Designing a Minibinder Against a DUF488 Domain-Containing Protein

The target is a DUF488 domain-containing protein from Jannaschia sp.
Target sequence: MLDANTAQNPALLTVGYEGTDLRRFLACLEQSGVKTLVDVRERAQSRKKGFSKTALAEALAGIGIRYVHLRDLGDPKPGRDAARAGDYETFRKVFTSHMDTDAAKSALSELDTLAKEDRTCILCFERCHTECHRAIVATYLKELSPYDVVHVEV
Starting binder, the first parent: SEEIREAREAAREDMRRARRAARSFNREDKRYAREIIRLIKEAAENLGDYEKVREAIRRIYRNLARMGPSAKEAMSPIADEVWDHPMEL

This is the structural model for those sequences.
């Protein structure tokens, strides 16, 4: 458990599962010391084996990692479409507007609570954190508490 | 591999769905739909080449963004299926 008595800031890890498989992904989280995985996909569904919500939660539980889905930190479809088109200006505008909603603010506060309890990693799809909303979520979270952000690539 | 074969079969179905949806589009939206269909085929033919697949997908979404609202609504689920197949493979 991380608290105010530690000598250093708590870490917040981020990860994408693009280009990996479930076994390599789980090994990476285990080696990183992750205790809680927070899924920030608006749609926690995937064609990649093991990465839809239920299957992922079961696999994580098998190695002692808690799974939490905070869908309100997810990138809305207009933002996802813009990012997929390479229109990162529109993507950032859409997603930062979404982060102003009460639902997103509430989910961000919940993430802050979880990340203070134990070593937490947030998940979306893209390998590169700059192509995904998870990097923006991490920036907003740092405004709440002094996290050391670590972007992991599997 | 079986995963690649399944992805190519899914792409062929996506192309068929896109063609059916486009029958009702105006001339301009039909042009965007034809380009999307070509790009689906291109992605499926290049499933060993991550950069080519990712570029094809990027262009699919660029064409989608230029469609009128009705055509975009019809094509958007098809584009999302294309994203799911090669990118999440």
């Amino acid at each position: 458990m991380l608290d105010a008595n530690t000598a250093q800031n708590p870490a917040l890890l981020t990860v994408g599962y693009e280009g990996t498989d479930l076994r390599r992904f789980l090994a990476c989280l285990e080696q990183s010391g992750v205790k809680t995985l927070v899924d920030v996909r608006e749609r926690a569904q995937s064609r990649k084996k093991g990465f839809s919500k239920t299957a992922l939660a079961e696999a994580l539980a098998g190695i002692g990692i808690r799974y939490v889905h905070l869908r309100d930190l997810g990138d809305p479809k207009p933002g996802r479409d813009a990012a997929r088109a390479g229109d990162y200006e529109t993507f950032r505008k859409v997603f930062t507007s979404h982060m102003d909603t009460d639902a997103a603010k509430s989910a961000l506060s919940e993430l802050d609570t979880l990340a203070k309890e134990d070593r937490t990693c947030i998940l979306c799809f893209e390998r590169c954190h700059t192509e995904c909303h998870r990097a923006i979520v991490a920036t907003y979270l740092k405004e709440l508490s002094p996290y050391d952000v670590v972007h992991v690539e599997v | 591999s079986e995963e690649i074969r399944e992805a190519r079969e899914a792409a062929r179905e996506d192309m068929r769905r896109a063609r059916r949806a486009a029958r009702s589009f105006n001339r301009e939206d039909k042009r965007y739909a034809r380009e999307i269909i070509r790009l689906i085929k291109e992605a499926a033919e290049n499933l060993g080449d991550y950069e080519k697949v990712r570029e094809a997908i990027r262009r699919i979404y660029r064409n989608l963004a230029r469609m009128g609202p009705s055509a975009k609504e019809a094509m958007s689920p098809i584009a999302d299926e294309v994203w799911d197949h090669p990118m999440e493979l």
No measured affinities stand behind the outcomes below; they and the structures alike are computed predictions.

1. The first design carried R17E + H85Y. On this prediction, R17E + H85Y would make binding stronger. Residue 17, on the binder's helix 1, had no lasting contact with the target before or after. On helix 4, His85 had hydrogen-bonded to target Arg47 and packed against it, while Tyr85 only grazed it. Nearby, binder Asp84 gained a hydrogen bond to the backbone of Arg47, and Leu89 settled against target Gly19. Those gains may have outweighed the lost histidine contacts, though the two swaps were not separated. This design became the parent.

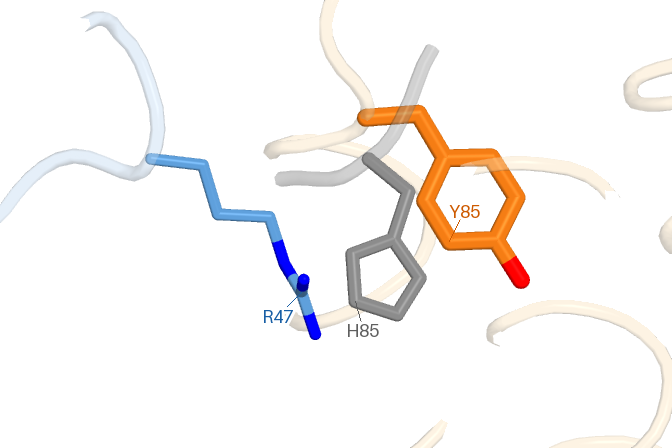
Close-up of H85Y beside target Arg47, with the old side chain in gray, the new one in orange and the target in blue. Throughout, dashed lines are the polar contacts of just the one model drawn; the discussion ignores those that don't recur across predictions.

2. The next design changed three helix 3 residues: Y50R + R54K + R58Y. Y50R + R54K + R58Y in the binder is expected to lower affinity for the target, and by a large margin. Arg50 replaced Tyr50's hydrogen bond to target Glu18 with a salt bridge. Lys54, however, all but lost the salt bridges that Arg54 had made with target Glu18 and Glu131, and Tyr58 left Ala85 and Gly86 to lie against Arg84. The weakened charge pairing at 54 may have contributed, but no single swap can be blamed. The parent stayed.

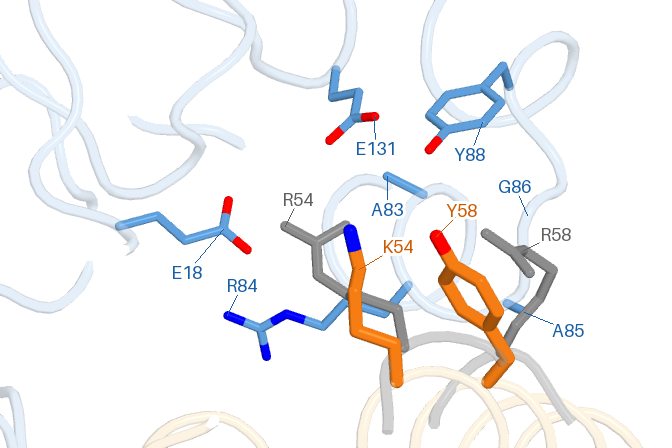
Close-up of R54K and R58Y, with target residues including Glu18, Arg84, Ala85, Gly86 and Glu131.

3. This design paired R54K with A74K, on helices 3 and 4. Once R54K + A74K is introduced, the binder is predicted to become a weaker binder. Here Lys54 kept both salt bridges, to target Glu18 and Glu131, as its positive charge allows. Lys74, like Ala74, met nothing on the target. The losses lay elsewhere: Arg58 left Gly86, Asp84 lost its hydrogen bond to the backbone of Arg47, and Pro86 came away from Arg47. These may account for the drop, but the contacts do not show which swap caused them. The parent was kept.

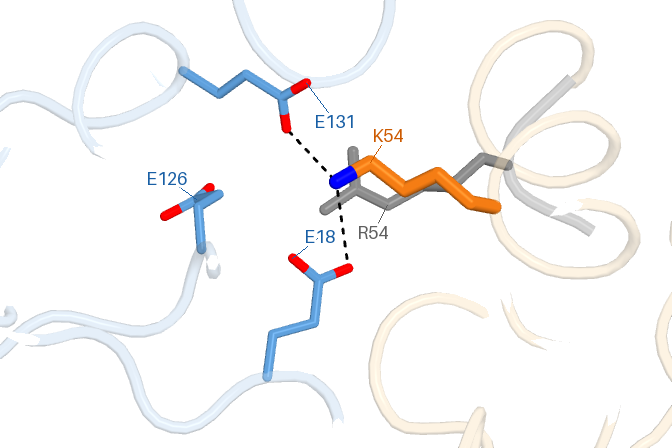
Close-up of R54K, with target Glu18, Glu126 and Glu131.

4. Two helix 3 arginines became lysines in R54K + R58K. On this prediction, R54K + R58K would make binding weaker. Lys54 again held its salt bridges with target Glu18 and Glu131. Lys58 stayed against Ala85 but lost Gly86, and Pro86 and Leu89 gave up their packing on Arg47 and Gly19. Both swaps preserved positive charge, so the cost may lie in the lost packing rather than in the electrostatics. The parent did not change.

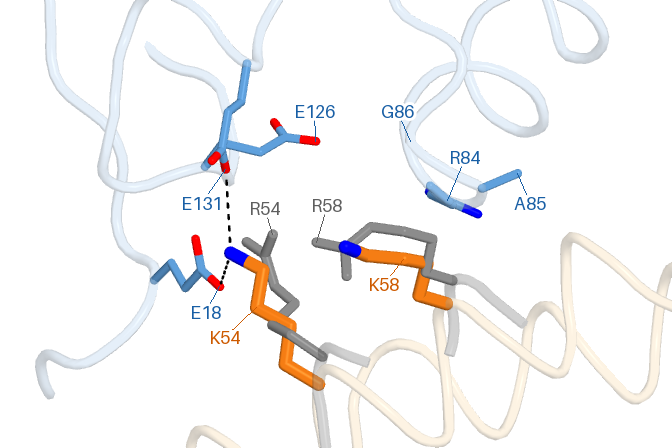
Close-up of R54K and R58K, with target residues including Glu18, Ala85, Gly86 and Glu131.

5. This design combined Y61E + L64R on helix 3 with D80T on helix 4. Y61E + L64R + D80T in the binder is expected to lower affinity for the target, again by a large margin. In the parent, Tyr61 packed on target Asp81, Arg84 and Ala85 and hydrogen-bonded to Arg84; Leu64 made only slight contact with Asp81; and Asp80 formed salt bridges with Lys77 and Arg84. The model did not settle on a reliable pose for the new design, so its contacts cannot be read. Losing an aromatic ring and a negative charge together may have been too much. The parent stood.

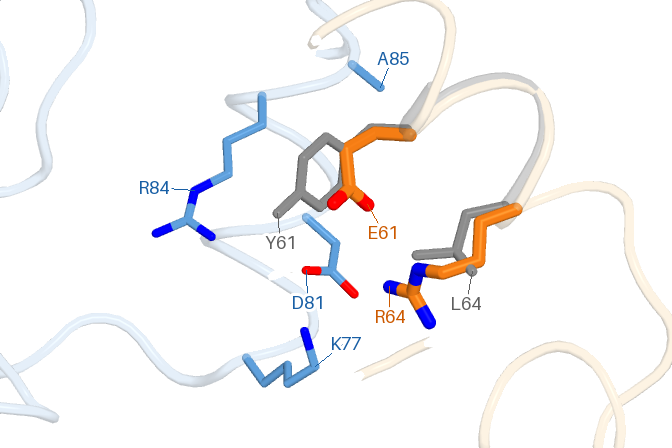
Close-up of Y61E and L64R, the variant laid onto the earlier design's pose, with target Lys77, Asp81, Arg84 and Ala85.

6. Next came Y50F + R62A on helix 3 and D80R on helix 4. Once Y50F + R62A + D80R is introduced, the binder is predicted to become a much weaker binder. Tyr50 had hydrogen-bonded to target Glu18, and Arg62 had hydrogen-bonded to the backbone of Ala85 and packed there. Phenylalanine and alanine side chains cannot form such hydrogen bonds. Asp80 had paired with Lys77 and Arg84, where an arginine would bring like charge. That repulsion is a plausible cause, but no trustworthy pose emerged to test it. The parent remained.

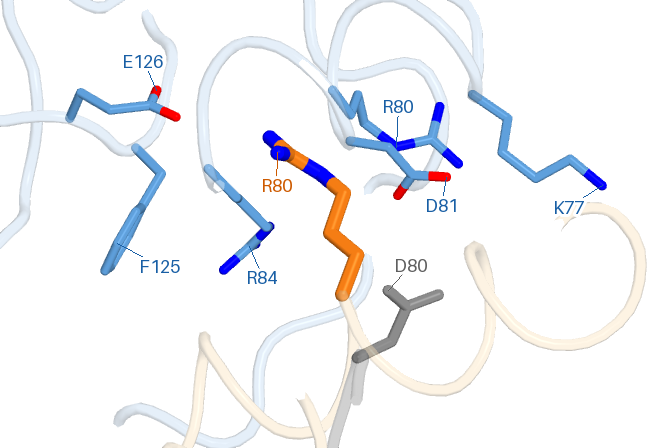
Close-up of D80R, with target residues including Lys77, Asp81, Arg84 and Phe125.

7. Two tryptophans entered with Y61W + P86W. On this prediction, Y61W + P86W would make binding weaker. Trp61 still packed on target Asp81, Arg84 and Ala85, but its hydrogen bond moved from Arg84 to Asp81. Trp86 lost Pro86's contact with Arg47. The whole pose shifted: Tyr85 now packed on Arg47 and Glu88 hydrogen-bonded to Tyr17, while Arg58 lost Ala85 and Gly86. The larger rings may have forced a poor trade, though which one did so is unclear. The parent was unchanged.

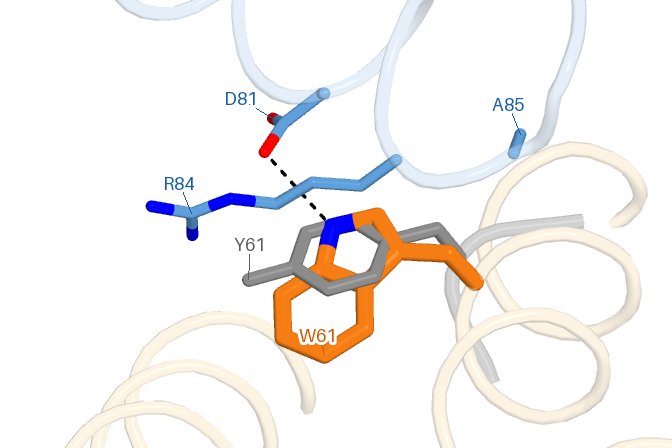
Close-up of Y61W, with target Asp81, Arg84 and Ala85.

8. This design joined A10E, L64Y and D84E, on helices 1, 3 and 4. A10E + L64Y + D84E in the binder is expected to lower affinity for the target substantially. Yet Glu10 gained a salt bridge with target Arg47, and Glu84 kept its hydrogen bond to the backbone of Arg47 while adding others to Tyr17 and Ser46. Tyr64 made only glancing contact. Arg58 left Gly86, and Pro86 and Leu89 lost their packing on Arg47 and Gly19. The contacts do not explain so large a drop. The parent held.

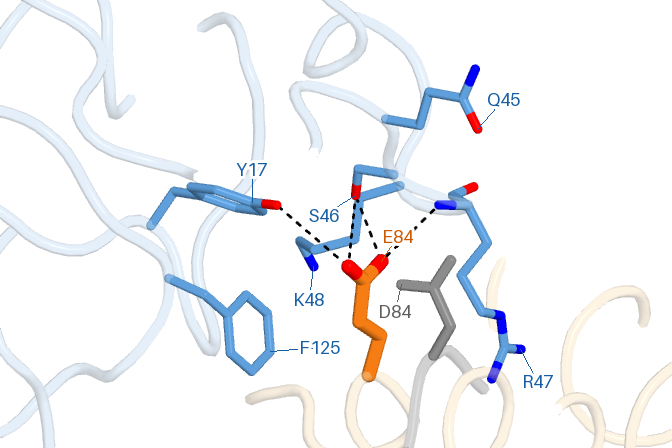
Close-up of D84E, with target residues including Tyr17, Ser46, Arg47 and Phe125.

9. The swaps here were R54Q on helix 3 and D80F on helix 4. Once R54Q + D80F is introduced, the binder is predicted to become a far weaker binder. Arg54 had bridged to target Glu18 and Glu131, and Asp80 to Lys77 and Arg84. Glutamine and phenylalanine carry no charge, so neither could replace those salt bridges, which may be why no dependable pose was found. The two losses cannot be told apart. The parent stayed in place.

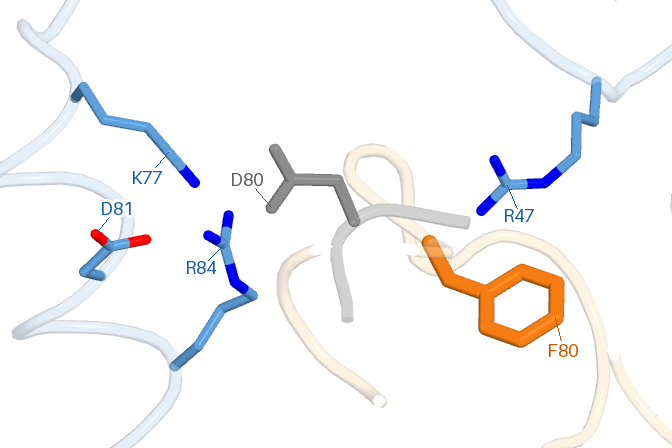
Close-up of D80F, with target Arg47, Lys77, Asp81 and Arg84.

10. This design carried E17R + R54K + P86F. On this prediction, E17R + R54K + P86F would make binding stronger. Arg17, the residue of the starting design, again made no lasting contact. Lys54 kept its salt bridges with target Glu18 and Glu131. Phe86 lost Pro86's packing on Arg47, but the pose shifted so that Tyr85 packed there and Glu88 reached Tyr17. In exchange, Glu81 lost its salt bridge with Arg47, and Trp83 its packing on Glu126. The new aromatic and polar contacts may have outweighed these losses, with credit shared among the swaps. This design became the parent.

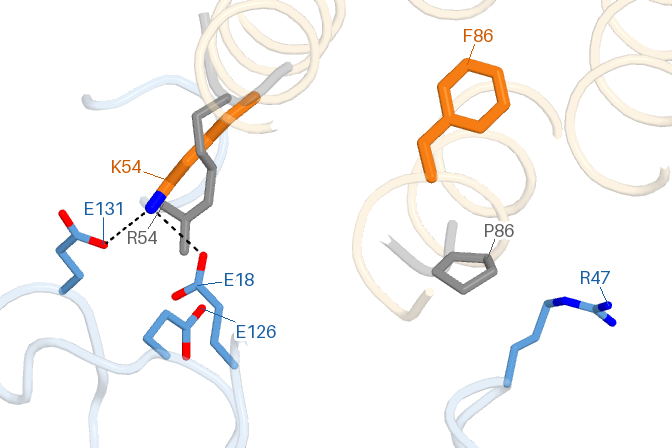
Close-up of R54K and P86F, with target Glu18, Arg47, Glu126 and Glu131.

11. The new parent was given E6W on helix 1 and W83D on helix 4. E6W + W83D in the binder is expected to lower affinity for the target. Trp6 packed on target Arg47, where Glu6 had made a salt bridge. Asp83 formed a salt bridge with Arg84 but lost Trp83's packing on Phe125. Tyr61 and Asp80 both lost their polar links to Arg84. Perhaps the added acid competed for Arg84 without replacing the lost aromatic surface. The parent was retained.

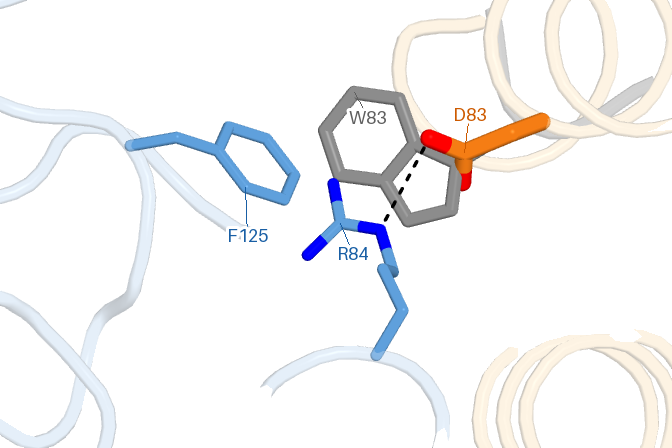
Close-up of W83D, with target Arg84 and Phe125.

12. This design held E9R + D14Q on helix 1 and R58K on helix 3. Once E9R + D14Q + R58K is introduced, the binder is predicted to become neither a tighter nor a weaker binder. Positions 9 and 14 made no lasting contact before or after. Lys58 kept Arg58's packing on target Ala85, perhaps because both side chains are long and positively charged. The parent stayed as it was.

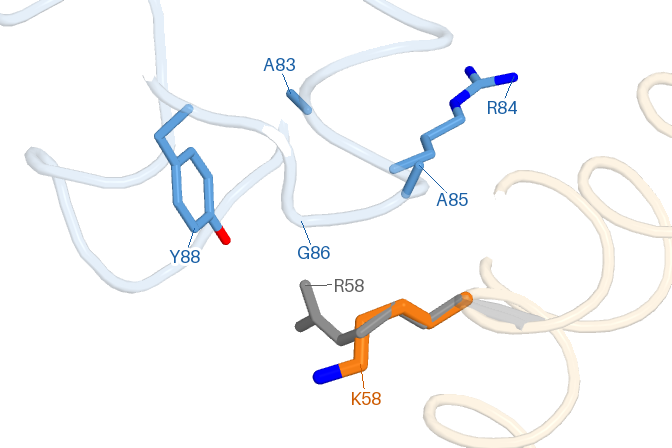
Close-up of R58K, with target residues including Arg84, Ala85 and Gly86.

13. The swaps were R62Q on helix 3 and E88Y in the binder's closing loop. On this prediction, R62Q + E88Y would make binding no different. Gln62 kept both the hydrogen bond to the backbone of target Ala85 and the packing there. Tyr88 kept the hydrogen bond to Tyr17 and spread its packing to Arg47 and Lys48, but lost the hydrogen bond to Ser46 and the backbone pairing with Lys48. The ring's added surface may have offset those lost bonds. The parent was not replaced.

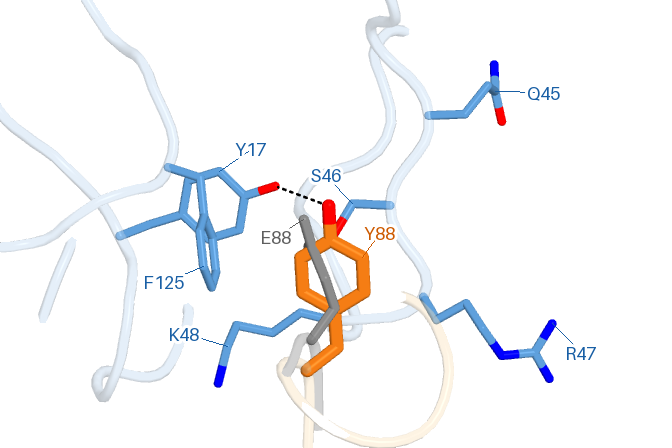
Close-up of E88Y, with target residues including Tyr17, Ser46, Arg47, Lys48 and Phe125.

14. Here A22M on helix 1 joined R58K on helix 3. A22M + R58K in the binder is expected to leave affinity for the target intact. Met22, like Ala22, had no lasting contact with the target. Lys58 again packed on Ala85 as Arg58 had, and that preserved contact fits the unchanged outcome. The parent carried on.

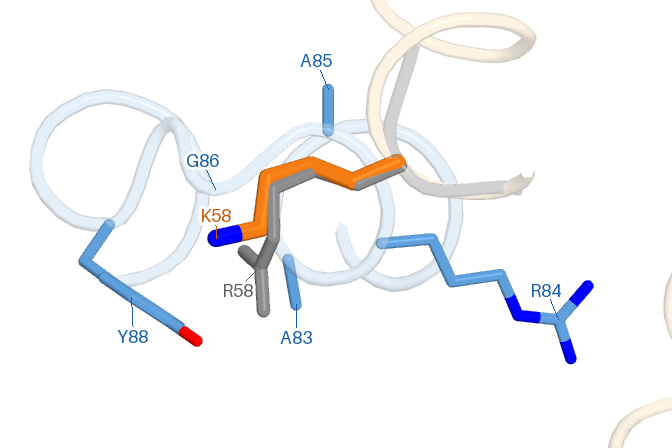
Close-up of R58K, with target residues including Ala83, Arg84, Ala85 and Tyr88.

15. This design combined E3D on helix 1 with W83A on helix 4. Once E3D + W83A is introduced, the binder is predicted to become a much weaker binder. Residue 3 made no lasting contact in either form. Trp83 had packed on target Arg84 and Phe125; Ala83 lost Phe125 and scarcely met Arg84. New salt bridges from Glu81 to Arg47 and from Asp84 to Arg84 did not make up the difference. Loss of the large aromatic side chain is the likeliest reason. The parent stood.

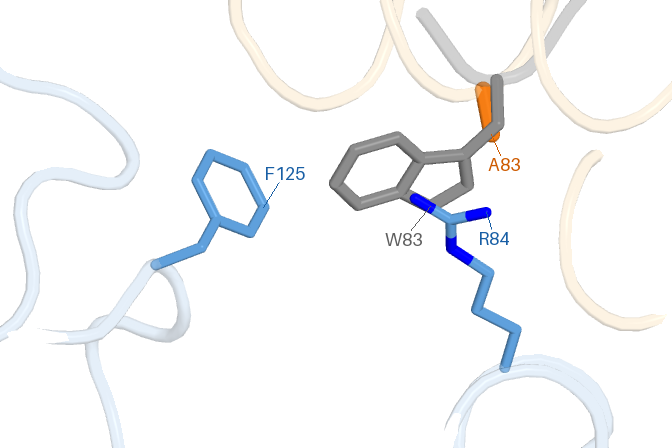
Close-up of W83A, with target Arg84 and Phe125.

The best design overall was therefore the one from paragraph 10, which differs from the start by R54K + H85Y + P86F.
Final binder: SEEIREAREAAREDMRRARRAARSFNREDKRYAREIIRLIKEAAENLGDYEKVKEAIRRIYRNLARMGPSAKEAMSPIADEVWDYFMEL

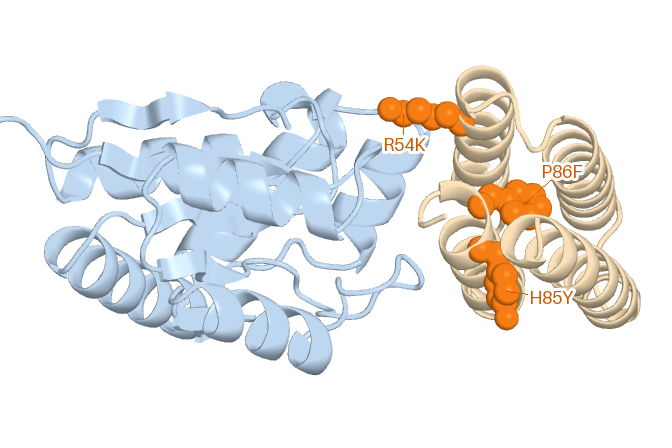
The whole final complex, with the target in pale blue, the binder in pale orange and the side chains that differ from the start as orange spheres.

What this target wants from a binder

The predictions favor a large aromatic at 83, against target Arg84 and Phe125: both designs that removed it fell. They favor tyrosine at 61, since glutamate and tryptophan each appeared in weaker designs, and an acid at 80, facing Lys77 and Arg84. All three designs that replaced Asp80 were predicted to be much weaker, though always alongside other swaps.

Position 54 suits a positive charge facing Glu18 and Glu131. Lysine can serve, but its results depended on its companions. At 58, lysine stood in for arginine without loss in the later parent, and at 62 glutamine kept the contacts with Ala85. Tyr50, which meets Glu18, is best left alone on present evidence. Near Arg47 and Tyr17, Tyr85 and Phe86 came in with the stronger designs, and residue 88 could be glutamate or tyrosine.

What to avoid is removing charge at 80, shrinking the side chain at 83, or counting contacts as proof: the design with Glu84 gained several and was still predicted to be much weaker.